# Side-chain substitutions in a nanobody against an NlpC/P60 protein

The target was an NlpC/P60 domain-containing protein from Streptosporangiaceae, possibly represented here by a single domain.

Target sequence: MKVTKSALQQAKAKRAIEMATNHLGDPYVWGATGPRAFDCSGLVQFAWRKAGVTLPRTTWSMLSAVKKKVALAHLKPGDLIFTDGGGHVGMYIGHDKVIAAPHTGAVVRIDSLSGYWSSSFVSAVRPDA

Starting nanobody sequence: QVQLQESGGGLVQPGGSLRLSCSASGSSFIIAAMGWYRQALGKQRELVANISKNGYTNYIDSVKGRFTISRDNAKNMVYLQMNSLKPEDTAVYFCNAYLTRNGVPGDTDEYWGQGTQVTVSS

Predicted complex (target, then binder):
Amino acid sequence: MKVTKSALQQAKAKRAIEMATNHLGDPYVWGATGPRAFDCSGLVQFAWRKAGVTLPRTTWSMLSAVKKKVALAHLKPGDLIFTDGGGHVGMYIGHDKVIAAPHTGAVVRIDSLSGYWSSSFVSAVRPDA
Amino acid sequence: QVQLQESGGGLVQPGGSLRLSCSASGSSFIIAAMGWYRQALGKQRELVANISKNGYTNYIDSVKGRFTISRDNAKNMVYLQMNSLKPEDTAVYFCNAYLTRNGVPGDTDEYWGQGTQVTVSS
């Protein structure tokens, strides 16, 4: 039986989500890319690398490099959501939830999509799509 | 439904020790992360310690070397051993957990306990 391209991409997204959730509670540290501390883009880069997908280091590079753009209404698990004019990123994990390393003084956490992430939405992209 | 219940708080003299426990009860979940937060009177709730699904621990600087977080996945328990307690540790301590249901990472929710008072008084 053939695995569709979409099914394979979602299997990788599931893996990335699993990797990110293993780090819930780890501290935000500016410039950090894991395995025990992260900034916003460092977390999503780390998670997708564990799923076999290499993302560029910065939010701006991710926006440029990931070609599949996604509307807010069409988010799927694994999609990257950008806010702050493109300077901040989190990962949609399904069920109206976003995992992110938010800022200094905070830890990797899960937020509701319907709050900050939807109201401050700039763009979303789908890695390896 | 899922409930978190803290225990082990109380009144203790400076330099004393307490062990906080938190039990997670309910059905059909996997614990992703657990932690302890505290809120002193007139202050915002702050992280104290966190333990990830993989067992990585994280502590705020003011408690490093004095507090130890641990978890028992078989019993759905998290513990906070608090040694060398100081008056500035006085707060309500809250258990926090991320629980994943049905094996679906996107079905991970945050839960909070009701809190347990810790008072360190000379």

The site spanned a target helix bearing I17, E18 and N22, the loop residues L24 to P27 and R36, and the strand residues K97 and I110. The binder's CDR1 placed A33 against target L24, while CDR2 met target N22, L24, G25, P27 and R36. In CDR3, Y98 lay against target L24 and I110, P105 rested on the helix, T108 touched target I110, and D109 formed a salt bridge with target K97.

All structures and binding outcomes described here were computed, not measured. Each design was made from the best one so far, called the incumbent, and compared with it.

## 1. V104N/G106Q

When V104N/G106Q was put into the binder, predicted affinity rose. In CDR3, G106 had only grazed the target. Glutamine reached target I17 and P77, hydrogen-bonded to the backbone of target I93, and used its own backbone to bond with target K97. Binder S52 also gained a hydrogen bond to target D26.

Position 104 made no lasting contact before or after, so the added side chain at 106 was the likelier cause, although it was not tested alone. Both substitutions were carried forward.

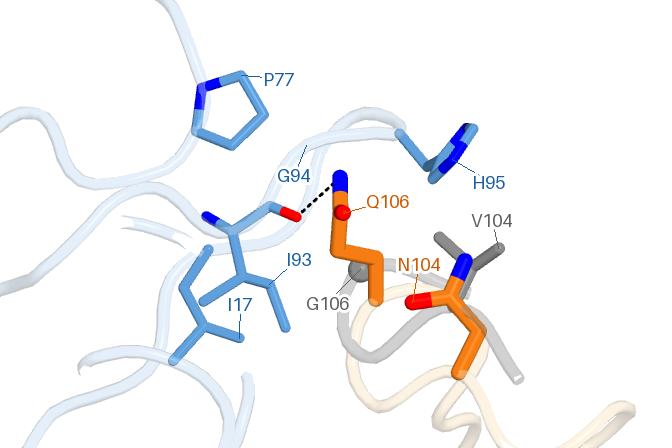
G106Q and V104N near target I17, P77, I93 and H95, with old side chains in gray, new ones in orange and target residues in blue. These views use one predicted model apiece and draw its polar contacts as dashes; a bond that most other predictions lack is treated as absent in the text.

## 2. P105A/D107Y

As far as predicted binding went, P105A/D107Y was beneficial. Alanine kept the proline's contacts with target I17, E18 and T21. Binder D107 had scarcely reached target H95 and K97, whereas tyrosine settled against H95, plausibly because an aromatic ring offers histidine a broad surface.

The pair improved the design even though binder S52, N54 and Q106 lost hydrogen bonds, to target D26 and the backbones of target N22 and I93, respectively. This design became the incumbent.

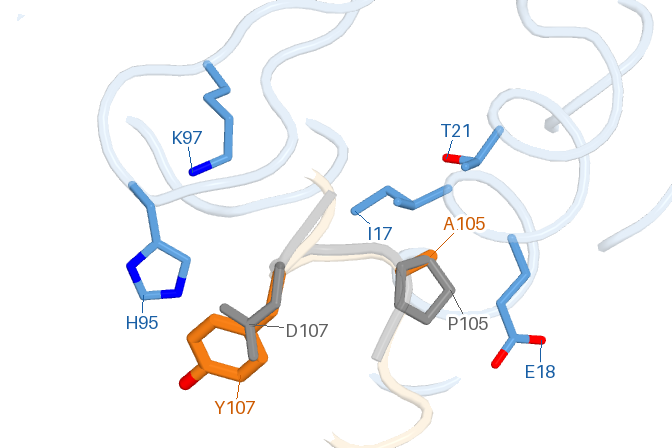
P105A and D107Y with target I17, E18, T21, H95 and K97.

## 3. A105P

The reversion A105P was computed to destabilize binding. The restored proline still met target E18 and T21 but lacked alanine's contact with target I17. Proline had reached I17 before Y107 arrived, so its rigid ring may have suited the revised loop less well. Alanine stayed.

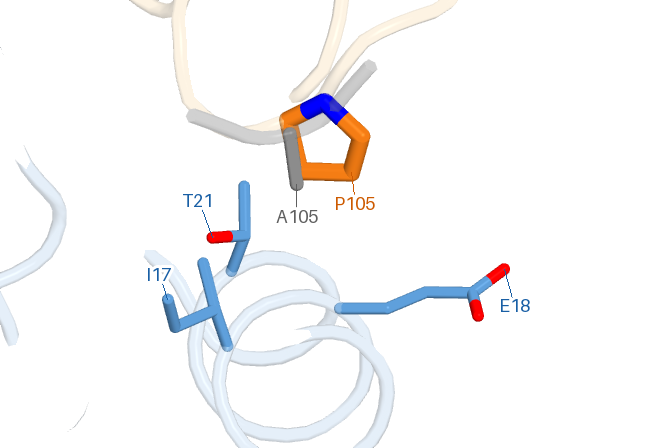
A105P beside target I17, E18 and T21.

## 4. T108S

Versus the incumbent, T108S was predicted to bind far worse. In CDR3, threonine had rested against target T21 and I110. With serine, the binder could not be placed reliably on the target, so no new contacts could be read. Serine keeps the hydroxyl but lacks the methyl group, which suggests that threonine's nonpolar bulk, or its influence on loop shape, mattered greatly. T108 was retained.

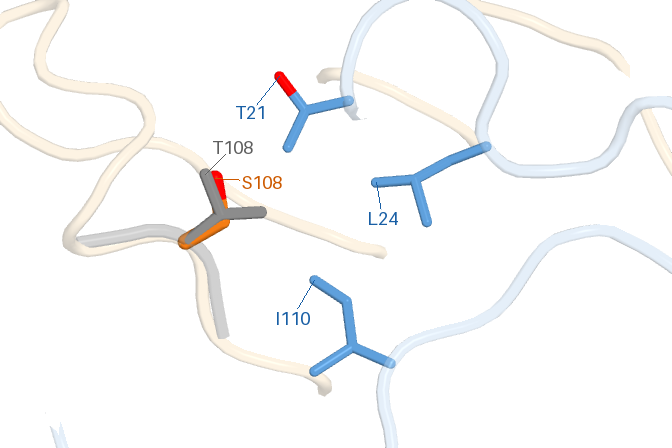
T108S with target T21, L24 and I110.

## 5. N58Q/T108N

The N58Q/T108N variant was expected to bind the target far worse. In the incumbent, N58 of CDR2 touched target P27 and hydrogen-bonded to the backbone of target G25, while T108 met target T21 and I110. The variant yielded no trustworthy binding arrangement. Placing a polar amide beside isoleucine may have repeated the problem of design 4, but N58Q could also have contributed. Neither was kept.

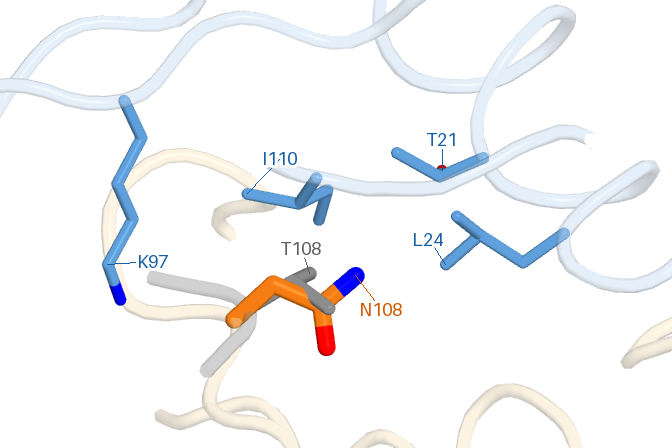
T108N with target T21, L24, K97 and I110.

## 6. N50S

When N50S was introduced, the modelled complex was tighter. Asparagine at this CDR2 position had both pressed against target G25 and hydrogen-bonded to its backbone. Serine preserved the bond with a shorter side chain and added no contact, so the contacts did not explain the gain. S50 joined the incumbent.

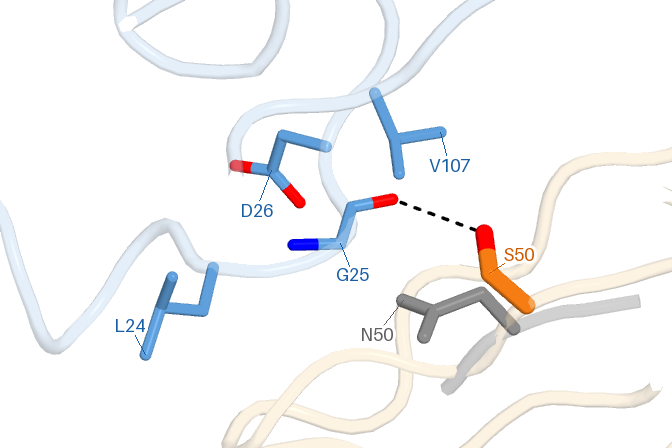
N50S beside target L24, G25, D26 and V107.

## 7. A32S/N54H/A105P

With A32S/N54H/A105P in the binder, predicted affinity held about level. Position 32 in CDR1 still only brushed target L24, and now T21 as well, while position 54 in CDR2 remained at the fringe of target N22. Proline at 105 again lost target I17. Elsewhere, binder Y56 gained a hydrogen bond to target R36, and binder T108 lost its contact with target T21.

Because A105P alone had been unfavorable, its companions may have offset a cost. The incumbent was unchanged.

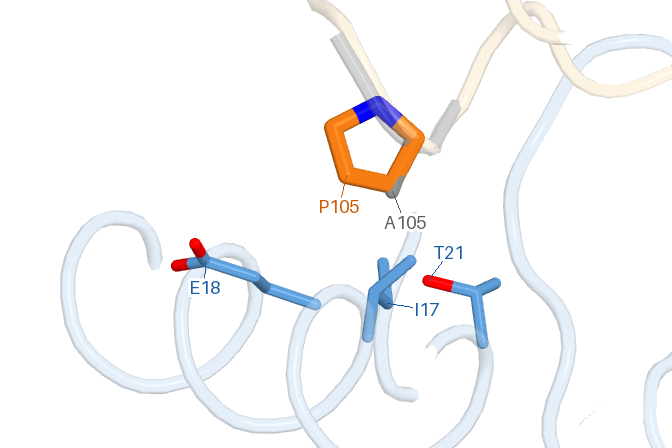
A105P with the target helix residues I17, E18 and T21.

## 8. Y56D/A105M/Y107L

For modelled binding, Y56D/A105M/Y107L was strongly detrimental. Binder Y56 had lain against target R36. Aspartate might seem a natural partner for that arginine, but it sat near target D26, where like charges would be expected to repel.

In CDR3, methionine kept target E18 and T21, yet both it and binder Q106 lost hold of target I17. Leucine at 107 still met target H95. Repulsion, poorer packing or both could have caused the decline, and the design was discarded.

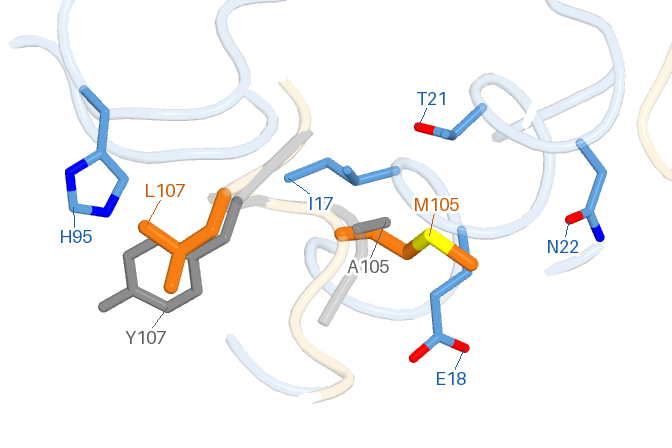
A105M and Y107L with target I17, E18, T21, N22 and H95.

## 9. N58A/Q106L/D109G

The computed verdict on N58A/Q106L/D109G was that it destabilized binding. Glycine at 109 removed the salt bridge to target K97, and alanine at 58 only skimmed target P27, where asparagine had rested. Leucine at 106 kept target I17 and P77, added target K14, and bonded through its backbone to target H95. Binder S50 also gained contact with target V107, and binder S52 a hydrogen bond to target D26.

The losses apparently outweighed these additions, though no single substitution could be blamed. None was carried forward.

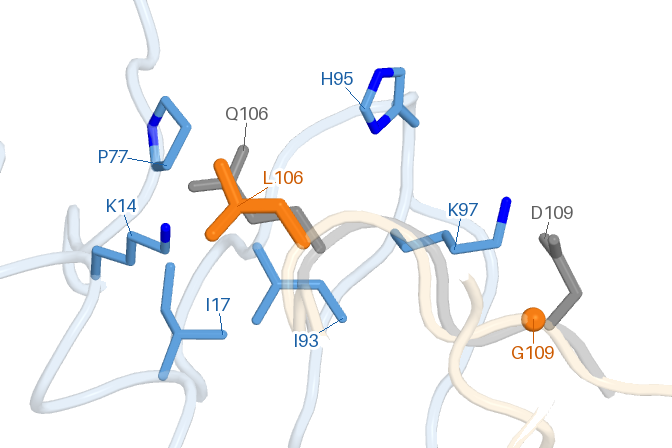
Q106L and D109G with target K14, I17, P77, H95 and K97.

## 10. S52L/Y107F

Compared with the incumbent, S52L/Y107F bound far worse in the prediction. Binder S52 had made only glancing contact with target L24 and D26, and binder Y107 had leaned on target H95. The variant's position on the target was too uncertain to interpret. Phenylalanine preserved the ring at 107, so crowding by leucine beside the target loop was the more plausible explanation. The incumbent stood.

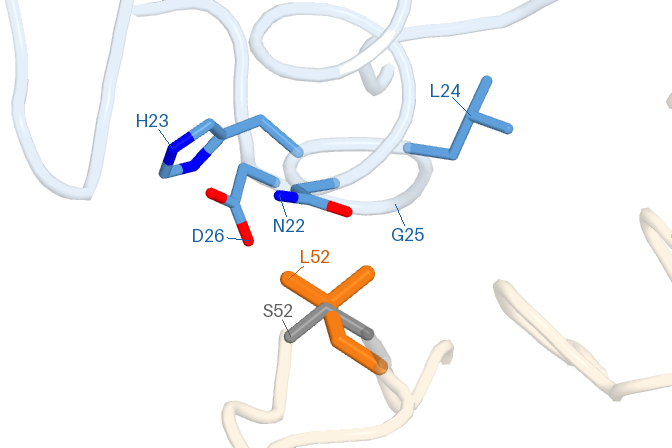
S52L, with the variant laid onto the earlier design's pose, beside target N22, H23, L24, G25 and D26.

## 11. N54H

The N54H variant was predicted to bind about as well as the incumbent. Histidine, like asparagine, only brushed target N22. A residue at the rim of an interface can often change shape with little consequence, and this one appeared to do so. The substitution was not adopted from this design.

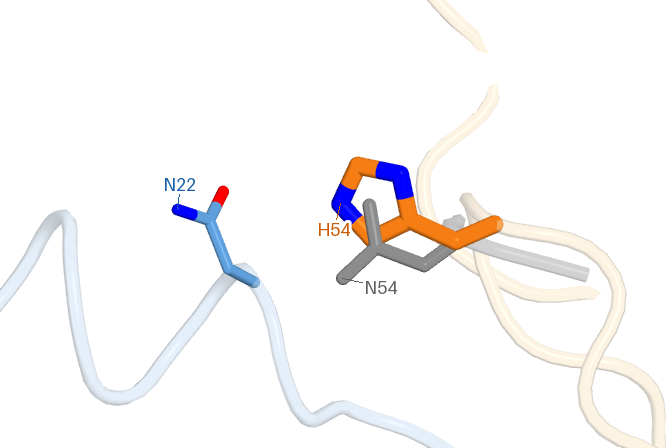
N54H beside target N22.

## 12. S50Y/Y56S/Y107W

On introducing S50Y/Y56S/Y107W, the computed strength of the complex was little different. Tyrosine at 50 traded the hydrogen bond to the backbone of target G25 for packing against that residue. Serine at 56 gave up close contact with target R36, and tryptophan at 107 maintained contact with target H95.

Each change may have been mild, or gains may have cancelled losses. In this combination, at least, position 50 accommodated a large residue and position 56 managed without a ring. The incumbent remained.

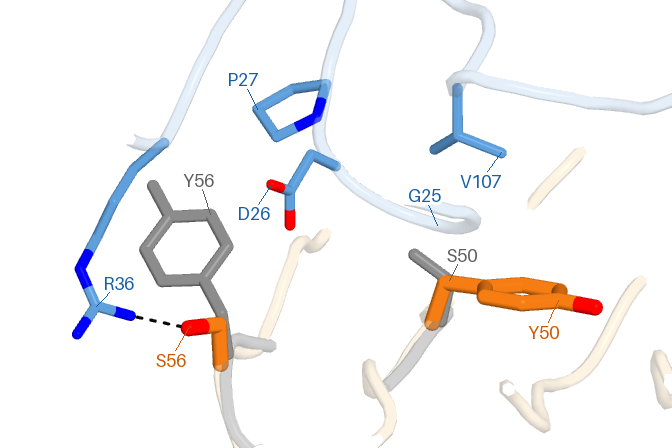
S50Y and Y56S with target G25, D26, P27, R36 and V107.

## 13. A32S/S50T/N54H

Putting A32S/S50T/N54H into the binder raised its predicted affinity. Where A32 had merely grazed target L24, serine hydrogen-bonded to the backbone of target T21. Threonine at 50 kept the bond to the backbone of target G25 and, with its extra methyl group, also fitted against target G25 and V107. Binder H54 stayed peripheral, and binder T108 lost contact with target T21.

N54H alone had been neutral, which pointed to S32, T50 or their combination. S32 had not formed its bond in design 7, so its role seemed to depend on context. All three substitutions were carried forward.

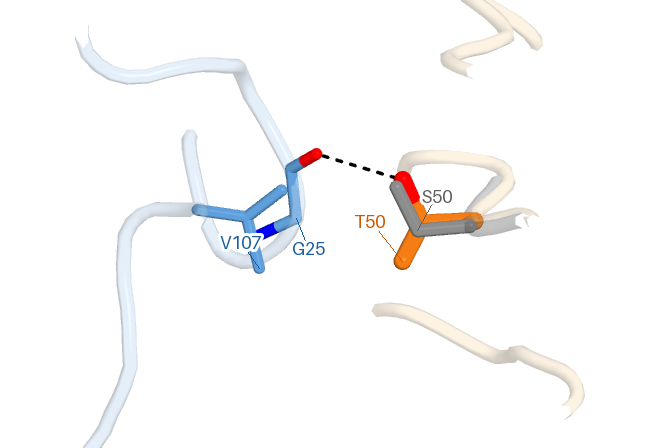
S50T with target G25 and V107.

## 14. A33V/Y98F/D109Y

In terms of predicted binding, A33V/Y98F/D109Y was severely detrimental. Valine at 33 still met target L24. Phenylalanine at 98 retained contact with target L24, R109 and I110, but without a hydroxyl it lost the bond to the I110 backbone. Tyrosine at 109 lay against target K97 but could not replace the salt bridge.

Binder S32 lost its bond, binder T50 drew away from target G25, and binder N58 shifted from target P27 to V107. Binder T108 regained target T21, and binder E110 formed a salt bridge with target R109, but these did not compensate. The lost polar interactions were a plausible cause, and the design was dropped.

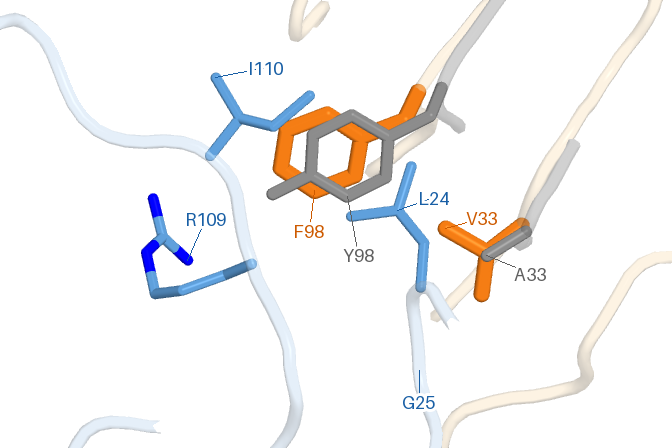
Y98F and A33V with target L24, G25, R109 and I110.

## 15. Y107F

The single substitution Y107F was computed to be neutral for binding. Phenylalanine rested on target H95 as tyrosine had, suggesting that this hydroxyl contributed little. The result also strengthened the inference that S52L had caused the decline in design 10. The incumbent kept Y107.

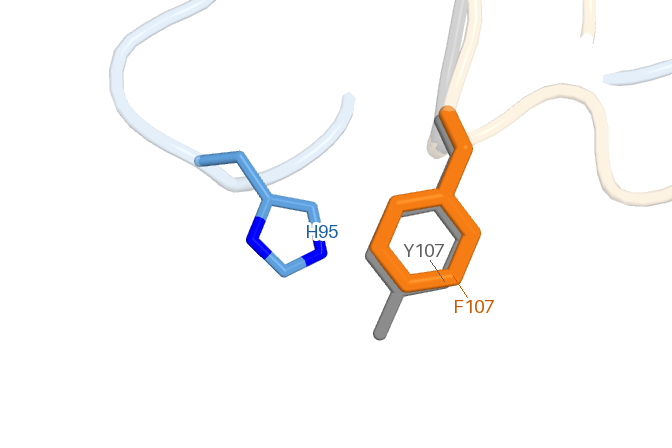
Y107F beside target H95.

## 16. N58S/Y98L/T108D

Against the incumbent, N58S/Y98L/T108D was predicted to bind far worse. Binder N58 had contacted target P27, while binder Y98 and T108 had converged on target I110. No dependable model of the new complex emerged. Removing the tyrosine's ring and hydroxyl while placing a charge beside a nonpolar patch probably disrupted this region, although the individual effects could not be separated. The substitutions were rejected.

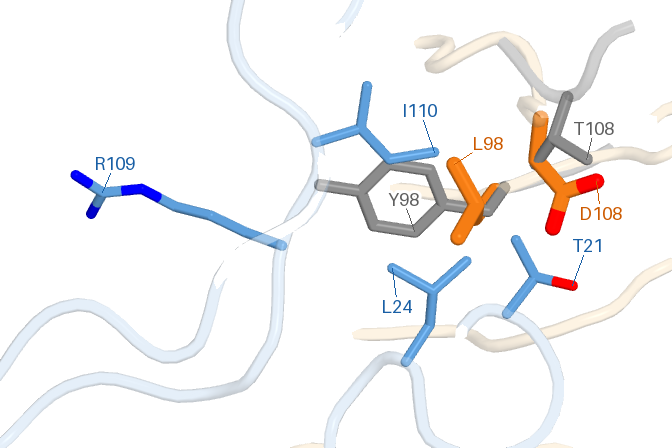
Y98L and T108D, with the variant laid onto the earlier design's pose, near target T21, L24, R109 and I110.

## The resulting binder and the target's preferences

Design 13 was the best overall. It carried A32S/N50T/N54H/V104N/P105A/G106Q/D107Y, had a confidently modelled interface, and was predicted to bind far better than the starting nanobody.

Final sequence: QVQLQESGGGLVQPGGSLRLSCSASGSSFIISAMGWYRQALGKQRELVATISKHGYTNYIDSVKGRFTISRDNAKNMVYLQMNSLKPEDTAVYFCNAYLTRNGNAQYTDEYWGQGTQVTVSS

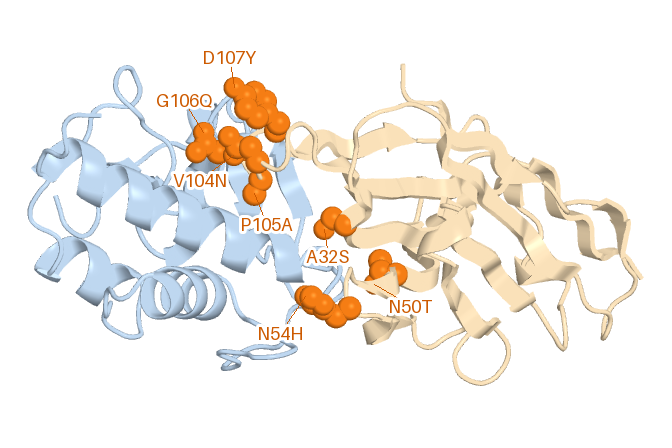
The whole final complex, with the target in pale blue, the binder in pale orange and the side chains that differ from the start as orange spheres.

The predictions favored a CDR3 that kept Y98 and T108 against target I110 and an acidic residue at 109 opposite target K97. The evidence was most direct for T108, since Y98 and D109 were changed only in combinations. Within the same loop, they favored alanine at 105 against the target helix, glutamine at 106 reaching target I17 and P77, and an aromatic ring at 107 beside target H95.

In the other loops, the favored binder offered small hydroxyl-bearing residues to the target backbone, with serine at 32 and threonine at 50. It retained A33, K53, Y56 and N58 against target L24, N22, R36 and P27, respectively, while position 54 accepted asparagine or histidine.

The predictions argued against replacing T108, even with serine, and against restoring proline at 105. Less directly, they disfavored a bulky residue at 52, a negative charge at 56 near target D26, and the loss of the binder's Y98 hydroxyl or D109 charge.